# Side-chain changes in a nanobody designed against Neptunomonas cytochrome c

The target was cytochrome c from Neptunomonas: MRKLIAGIVFFMSIAGISQAEVATDDYVTYRQSVFNLMGWHFKQMGAMIQGRTDYDATEFKQRAEAVAALAQMPAEGFIPETRDTQLPHHVKPEVWYQTERFDELMQGLVVSTTELAKQAGAEDKDDLRAAFGKVARQCKSCHDRYRERM

The starting nanobody, numbered sequentially along its chain, was: QVQLVESGGGLVQAGGSLRLSCAASGADFLPEEMTWFRQAPGKEREFVAAVNLSGRSTTYLPSVKGRFTISRDNAKNTVYLQMSSLKPEDTAVYYCGGVDDEPWGYVGLYDYWGQGTQVTVSS

Here is the predicted structure of the unmutated complex.
């Protein structure tokens, strides 16, 4: 006697649909995490530049290198599929329409952070402050155009 | 639209006290961070003290810590710098700066500046 179990196998293969939605939202979490890490390092560098904390050349260089490495990462998280994400975020819609301008600002961030990392450890504090200021203005330019105020 | 006006400067003997005020005006003005700087003749501007919106987070230049106290009164849109045990080295023009959005003050990008108030400490 053969027992037919044909109906049972058919039902277990479909439960994976929600996996694609989680993968899309992972790009949102990814870009937010990268910007958080960049802000963490950059704020502490800013404190040293302003004299709020003592300047430590070794620490400043390490943080500048971290920021330069992180600056290359956020663009990957801005895929069109995340435009309508239900996750909390502060991204303005213009980022999805003004892609050329957004890409220019992202590239400017990569260039300016790379230059800051190269100048970290320089003895000329005016050059160091100028390189830091350029990165700060690059961050603010992008935020003013594409980030909602909290 | 935001305007900052410093007051309370003057001439004081070493060991004396002054209270500086920075009054802010403008529609919907609630600066996330308010900061005092000072600049002595021939010197670079230097950070003195900062306070966040709630008034609970404060930061001080090490050479003034314990002598100066920053505070804010949000109902009056005013920031204060209480200076005690003043030294001739404290002689400078004192400026307040404000930031609409908190992160930019940490990186030196201030949205608003006052015109400054002179503090002179005689020996």
């Amino acid at each position: 006697m053969r027992k037919l179990i044909a109906g049972i196998v058919f039902f277990m293969s479909i439960a994976g649909i929600s996996q694609a939605e989680v993968a899309t939202d992972d790009y949102v979490t990814y870009r937010q995490s990268v910007f958080n890490l960049m802000g963490w390092h950059f704020k502490q560098m800013g404190a040293m530049i302003q004299g709020r904390t003592d300047y430590d050349a070794t620490e400043f260089k390490q943080r500048a290198e971290a920021v330069a490495a992180l600056a290359q990462m956020p663009a990957e998280g801005f895929i069109p599929e995340t435009r309508d994400t239900q996750l909390p975020h502060h991204v303005k819609p213009e980022v999805w329409y003004q892609t050329e301008r957004f890409d220019e600002l992202m590239q400017g961030l990569v260039v300016s952070t790379t230059e800051l990392a190269k100048q970290a450890g320089a003895e000329d504090k005016d050059d160091l402050r100028a390189a830091f200021g350029k990165v700060a203005r690059q961050c603010k330019s992008c935020h003013d155009r594409y980030r909602e105020r909290m | 639209q935001v305007q900052l006006v410093e007051s309370g400067g003057g001439l004081v003997q070493a060991g004396g006290s002054l209270r500086l005020s920075c009054a802010a005006s403008g529609a919907d003005f609630l600066p996330e961070e308010m900061t005092w700087f000072r600049q002595a003749p021939g010197k670079e501007r230097e950070f003195v003290a900062a306070v966040n919106l709630s008034g609970r987070s404060t930061t001080y230049l090490p050479s003034v810590k314990g002598r100066f106290t920053i505070s804010r009164d949000n109902a009056k849109n005013t920031v204060y710098l209480q200076m005690s045990s003043l030294k001739p080295e404290d002689t400078a023009v004192y400026y307040c700066g404000g930031v609409d959005d908190e992160p930019w003050g940490y990186v030196g990008l201030y949205d608003y500046w006052g015109q400054g108030t002179q503090v002179t400490v005689s020996s």

All structures and outcomes described here were predicted computationally, and none was measured.

## Round 1: D100R and Y110F

In the binder's CDR3, Asp100 formed a salt bridge with target Arg149, and Tyr110 hydrogen-bonded to target Gln50 and Arg52. The D100R/Y110F variant was predicted to bind more weakly than the baseline, at this point the starting design. It could not be placed reliably on the target. Facing arginine with arginine, removing the tyrosine hydroxyl, or both may have been responsible.

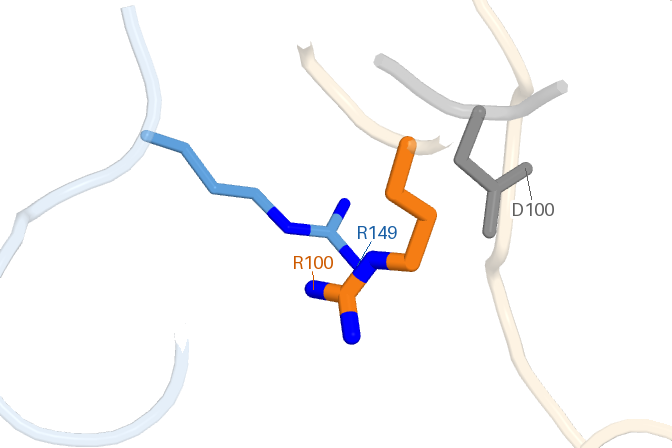
D100R near target Arg149, with the old side chain gray, the new one orange and target residues blue. Each close-up shows one of several predicted models, with close polar atoms joined by dashes; the text follows the consensus of the predictions, so the two can differ.

## Round 2: T59V

Thr59, in CDR2, grazed target Arg52. For T59V, the model indicated impaired binding. No dependable complex emerged. Valine resembles threonine in shape but lacks its hydroxyl, suggesting that polarity mattered beside the arginine.

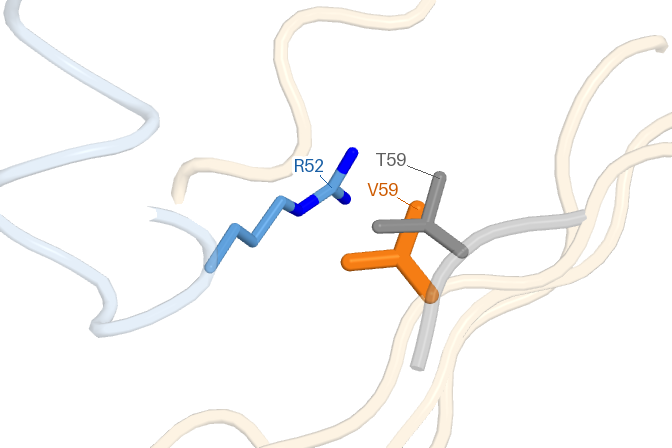
T59V beside target Arg52.

## Round 3: P31L

Pro31, in CDR1, had no persistent contact with the target. The P31L change enhanced predicted binding and entered the baseline. Leucine made no lasting contact either, so the contacts did not explain the gain.

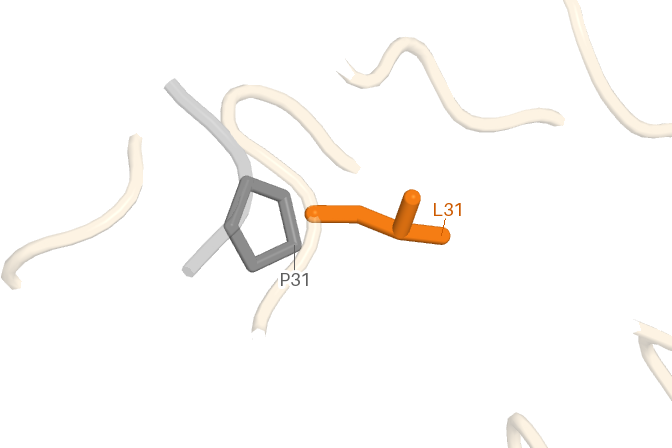
P31L, with no target residue close enough to be drawn.

## Round 4: Y110P and D111S

Tyr110 hydrogen-bonded to target Gln50 and Arg52, while its neighbour Asp111 formed a salt bridge with target Lys140. Together, Y110P and D111S hindered modelled binding. The new residues only brushed target Gln50 and Lys140, respectively. The binder shifted, and its Gly105 and Tyr106 lost their backbone hydrogen bonds to the target. New contacts from binder Phe29, Phe37 and Gly108 apparently could not compensate.

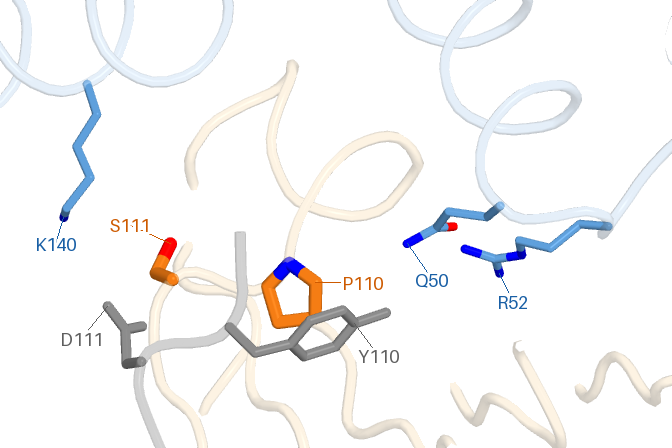
Y110P and D111S with target Gln50, Arg52 and Lys140.

## Round 5: A50F

The binder's Ala50, in CDR2, lay at the fringe of target Arg52. A50F was expected to make binding neither stronger nor weaker, and was not retained. The ring rested against that arginine, but binder Glu33 lost its salt bridge to it. Gains and losses here and in CDR3 may have cancelled.

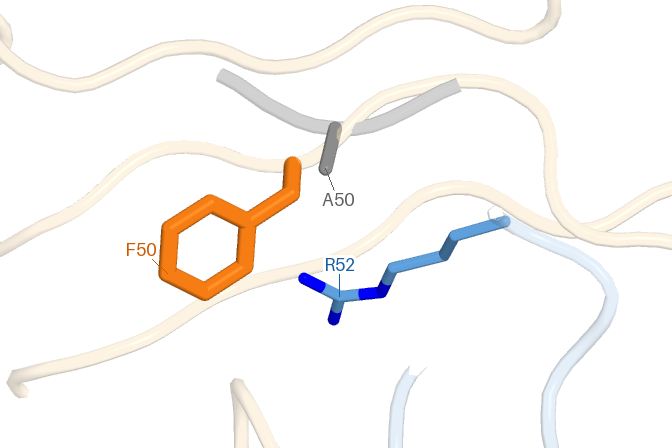
A50F beside target Arg52.

## Round 6: D100Y and Y110Q

Asp100 held target Arg149 through a salt bridge and a backbone hydrogen bond, and Tyr110 bonded to target Gln50 and Arg52. With D100Y and Y110Q introduced, computed binding weakened. Tyr100 lay against target Arg149, whereas Gln110 only skimmed target Lys140. Although polar, glutamine may have been too short to replace the tyrosine's bonds.

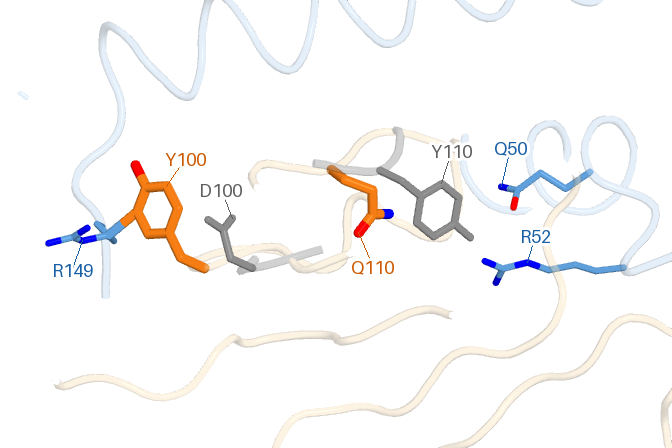
D100Y and Y110Q with target Gln50, Arg52 and Arg149.

## Round 7: L109G and D111R

Leu109 covered target Ala136, Arg137 and Lys140, and Asp111 paired with that same lysine. The L109G/D111R variant was predicted to bind far more weakly than the baseline. Its placement was uncertain. Lost hydrophobic contact and a positive charge facing the lysine were both plausible causes.

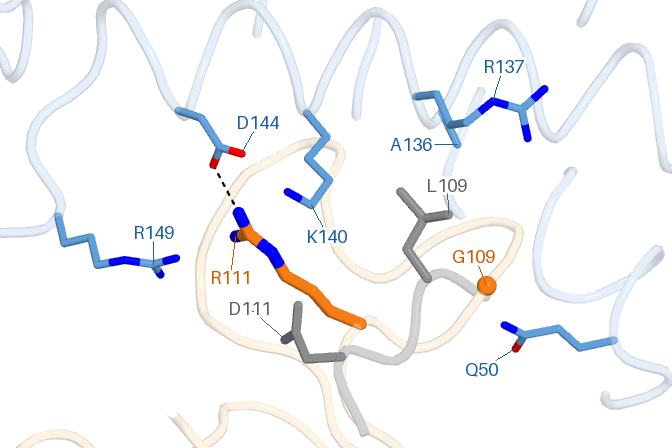
L109G and D111R near target Ala136, Arg137 and Lys140.

## Round 8: E33K and Y106Q

Glu33, in CDR1, formed a salt bridge with target Arg52. Tyr106 leaned on target Lys43 and bonded to target Gln50 through its backbone. For E33K with Y106Q, the model indicated impaired binding. Gln106 kept those contacts and added a backbone bond to target Arg52, but Lys33 made no steady contact, and binder Gly105 and Tyr110 lost their bonds to the arginine. Charge reversal may have unsettled this polar cluster, although it was not tested alone.

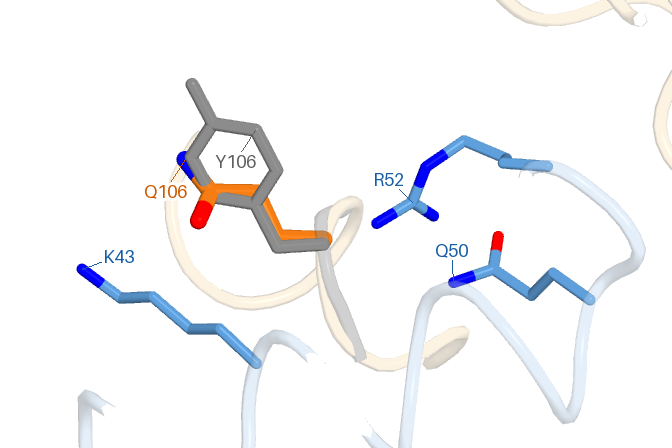
Y106Q with target Lys43, Gln50 and Arg52.

## Round 9: G108P

Gly108, in CDR3, made only glancing contact with target Gln50. The G108P change brought a large impairment in predicted binding. No credible arrangement of the complex was found. Proline restricts the backbone and lacks an amide hydrogen, so it may have disrupted the loop's shape.

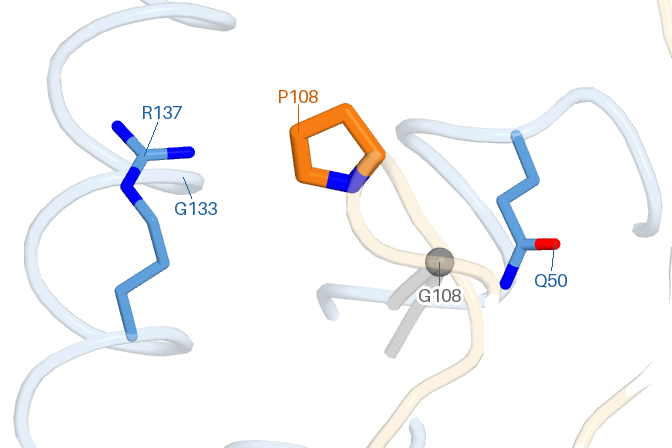
G108P, overlaid on the earlier design's pose, near target Gln50, Gly133 and Arg137.

## Round 10: A50G and L109I

Binder Ala50 grazed target Arg52, while Leu109 lay across target Ala136, Arg137 and Lys140. A50G with L109I was neutral for modelled binding, and the baseline stood. Gly50 had no stable contact, and Ile109 retained target Ala136 and Lys140. Binder Tyr106 left target Lys43, while binder Asp101 and Glu102 gained salt bridges to target Arg149 and Arg147, respectively, perhaps balancing the losses.

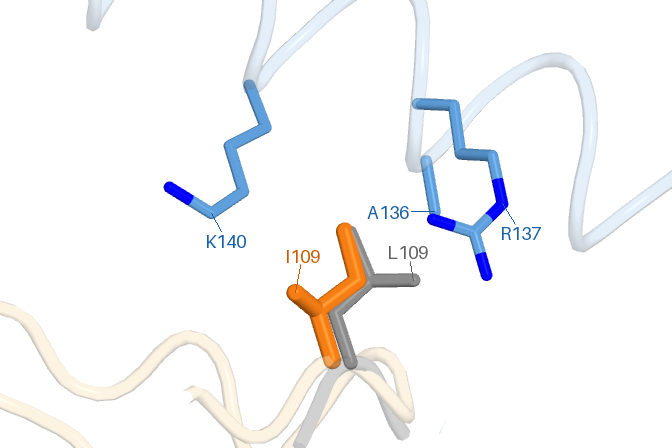
L109I with target Ala136, Arg137 and Lys140.

## Round 11: D100Y and Y106F

Asp100 paired with target Arg149, and Tyr106 contacted target Lys43 and Gln50. D100Y with Y106F was expected to leave binding about the same, and neither was kept. Phe106 preserved the tyrosine's contacts, suggesting that the hydroxyl was dispensable here. Tyr100 again lay against target Arg149, and its apparent tolerance pointed to Y110Q as the likelier liability in round 6.

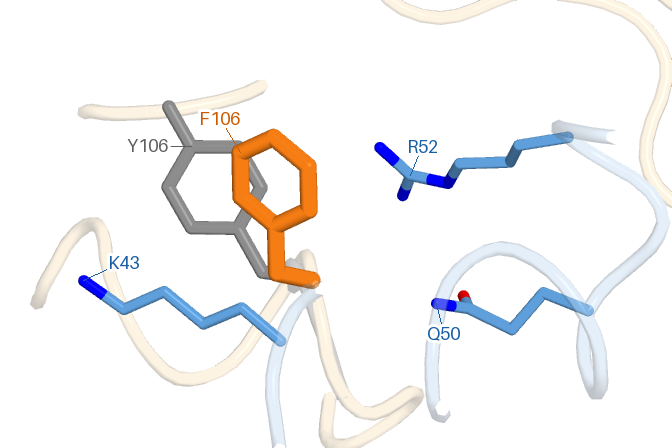
Y106F with target Lys43, Gln50 and Arg52.

## Round 12: G105A and Y110F

The Gly105 backbone and Tyr110 both hydrogen-bonded to target Gln50 and Arg52. When G105A and Y110F were introduced, computed binding weakened. The complex could not be modelled with confidence. An added methyl may have crowded the loop, or the missing hydroxyl may have loosened it.

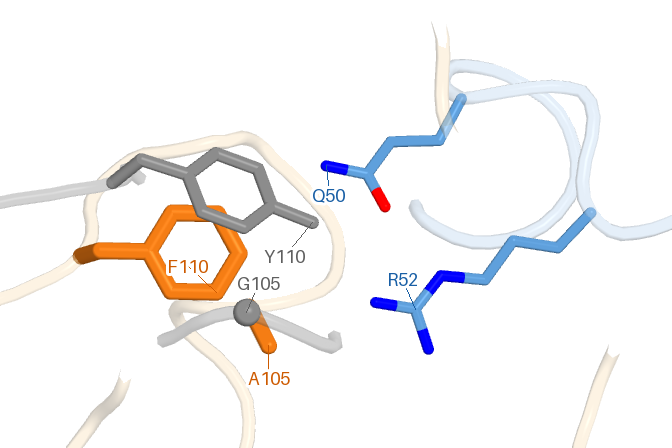
G105A and Y110F near target Gln50 and Arg52.

## Round 13: D100V and G105R

Asp100 engaged target Arg149, and Gly105 offered its backbone to target Gln50 and Arg52. The D100V/G105R variant was predicted to bind more weakly than the baseline. It had no reliable placement. Valine could not form the salt bridge, and arginine probably brought unwelcome bulk and charge beside target Arg52.

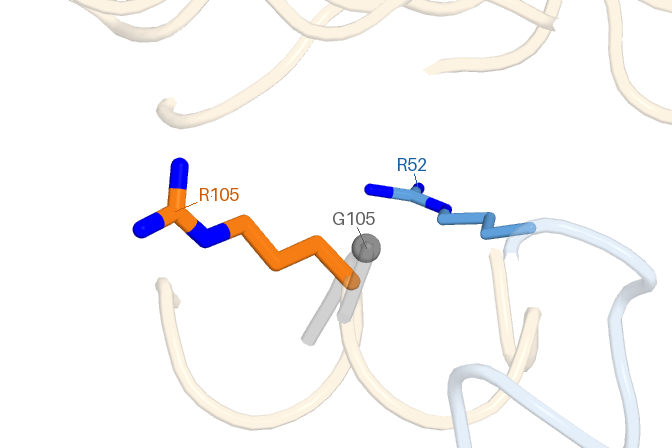
G105R near target Arg52.

## Round 14: D101Q and G105R

Asp101 only brushed target Arg147 and Arg149 in the baseline, while Gly105 bonded to target Gln50 and Arg52. For D101Q with G105R, the model indicated severely impaired binding. Placement was uncertain, as in every variant replacing Gly105. This suggested little room for a side chain there, although removing an acid near the target arginines may have contributed.

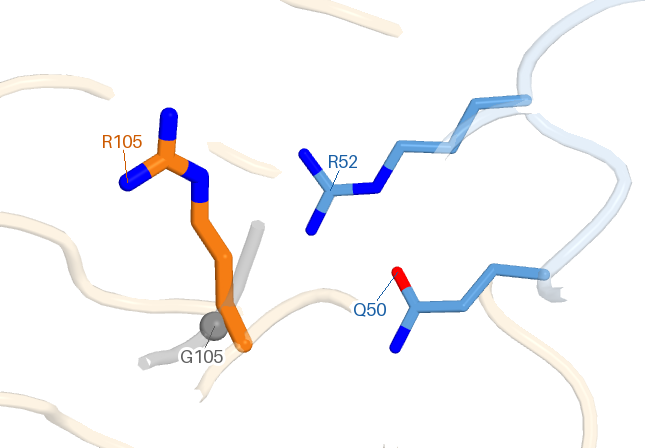
G105R near target Gln50 and Arg52.

## Round 15: P103L

Pro103, in CDR3, made marginal contact with target Arg147. The P103L change enhanced predicted binding and was carried forward. Leucine settled against target Lys43, probably because its flexible, medium-sized side chain suited the hydrocarbon stem of the lysine.

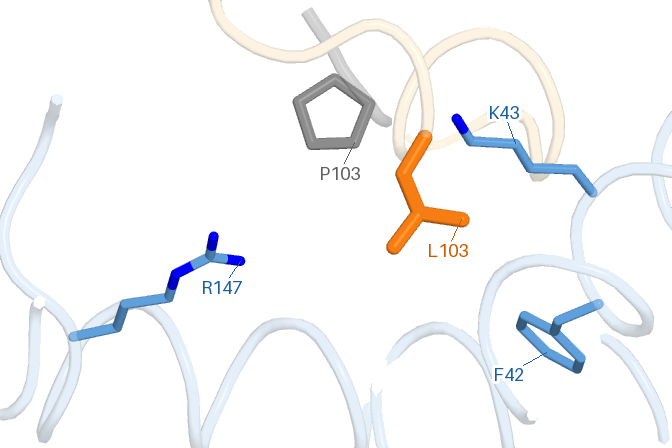
P103L with target Phe42, Lys43 and Arg147.

## Round 16: V107F and G108N

Val107 sat against target Phe42, Phe132 and Ala136, and Gly108 skimmed target Gln50. Together, V107F and G108N helped modelled binding, and both joined the baseline. Phe107 kept the valine's partners and reached target Cys139, while Asn108 hydrogen-bonded to target Gln50. Binder Tyr106 exchanged its backbone bond to that glutamine for contact with target Gly46. Fuller coverage of the hydrophobic patch, the new hydrogen bond, or both could have explained the gain.

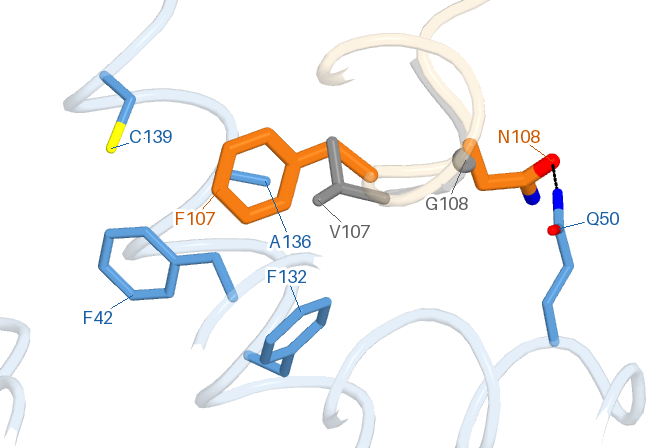
V107F and G108N with target Phe42, Gln50, Phe132, Ala136 and Cys139.

## Round 17: L103W

Leu103 rested on target Lys43. L103W was expected to make binding much weaker. Tryptophan touched target Gly39 as well as Lys43, but binder Tyr106 lost target Gly46 and Ala47, and binder Asp101 lost a salt bridge to target Arg147. Binder Glu44 also approached the like-charged target Asp126. The bulky indole seemed to gain contact at the expense of the surrounding fit.

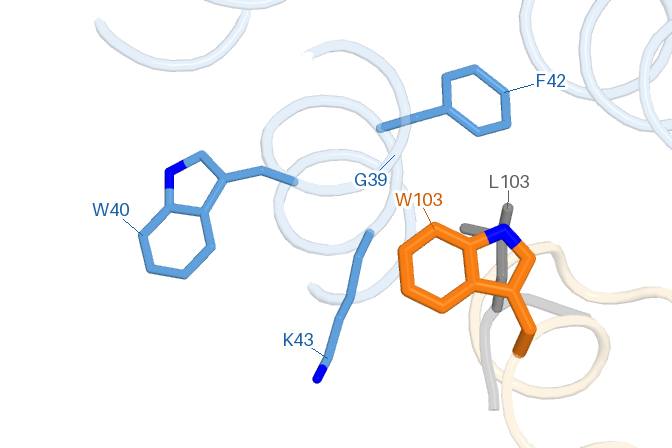
L103W with target Gly39, Trp40, Phe42 and Lys43.

## Round 18: W104F and L109M

Trp104 lay against target Cys139, Lys140 and His143, and Leu109 now contacted target Ala136 and Lys140. With W104F and L109M introduced, computed binding improved, and both were kept. Phe104 retained the tryptophan's partners, while Met109 also reached target Arg137. A smaller ring or a longer, more flexible chain may have eased the fit, but their effects were not separated.

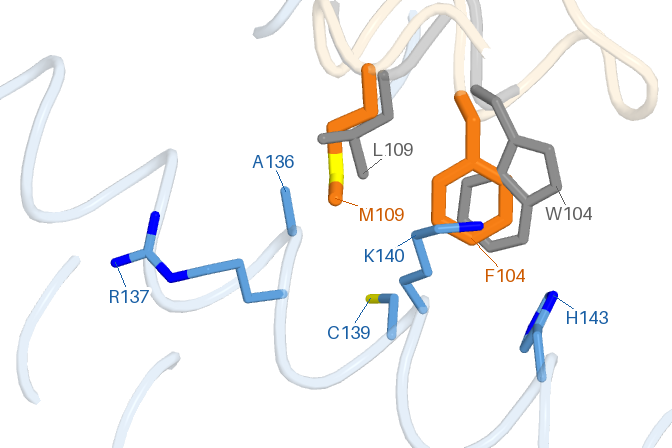
W104F and L109M with target Ala136, Arg137, Cys139, Lys140 and His143.

## The resulting design

The best design carried P31L, P103L, W104F, V107F, G108N and L109M. It had a confidently modelled interface and was predicted to bind far better than the starting nanobody.

Its sequence was: QVQLVESGGGLVQAGGSLRLSCAASGADFLLEEMTWFRQAPGKEREFVAAVNLSGRSTTYLPSVKGRFTISRDNAKNTVYLQMSSLKPEDTAVYYCGGVDDELFGYFNMYDYWGQGTQVTVSS

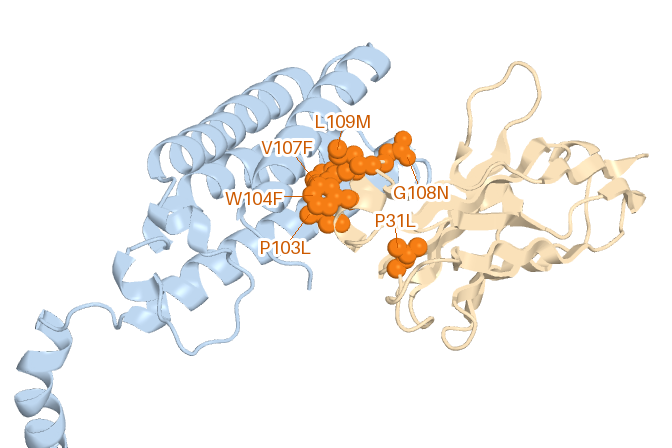
The final complex, with the target pale blue, the binder pale orange and side chains that differ from the start as orange spheres.

## What the target asked of a binder

The predictions favored a CDR3 presenting fitted hydrophobic side chains to the target's helices. Phenylalanine at binder position 107 covered target Phe42, Phe132, Ala136 and Cys139, and another at 104 met target Cys139, Lys140 and His143. Methionine at 109 spanned target Ala136, Arg137 and Lys140, while leucine at 103 and an aromatic ring at 106 lay against target Lys43. Leucine at 31 was also favored, without evident contact.

Around this core, the predictions favored polar partners for target Gln50 and Arg52, supplied by binder Thr59, Asn108, Tyr110 and the Gly105 backbone. Binder Glu33, Asp100 and Asp111 complemented target Arg52, Arg149 and Lys140, respectively, although tyrosine appeared acceptable at 100.

The clearest things to avoid, each tested alone, were tryptophan at binder position 103, proline at 108 and valine at 59. Predicted binding also fell whenever the binder's Gly105 or Tyr110 was replaced, its Leu109 was cut to glycine, or one of its interface acids became basic, although those changes always came paired with another.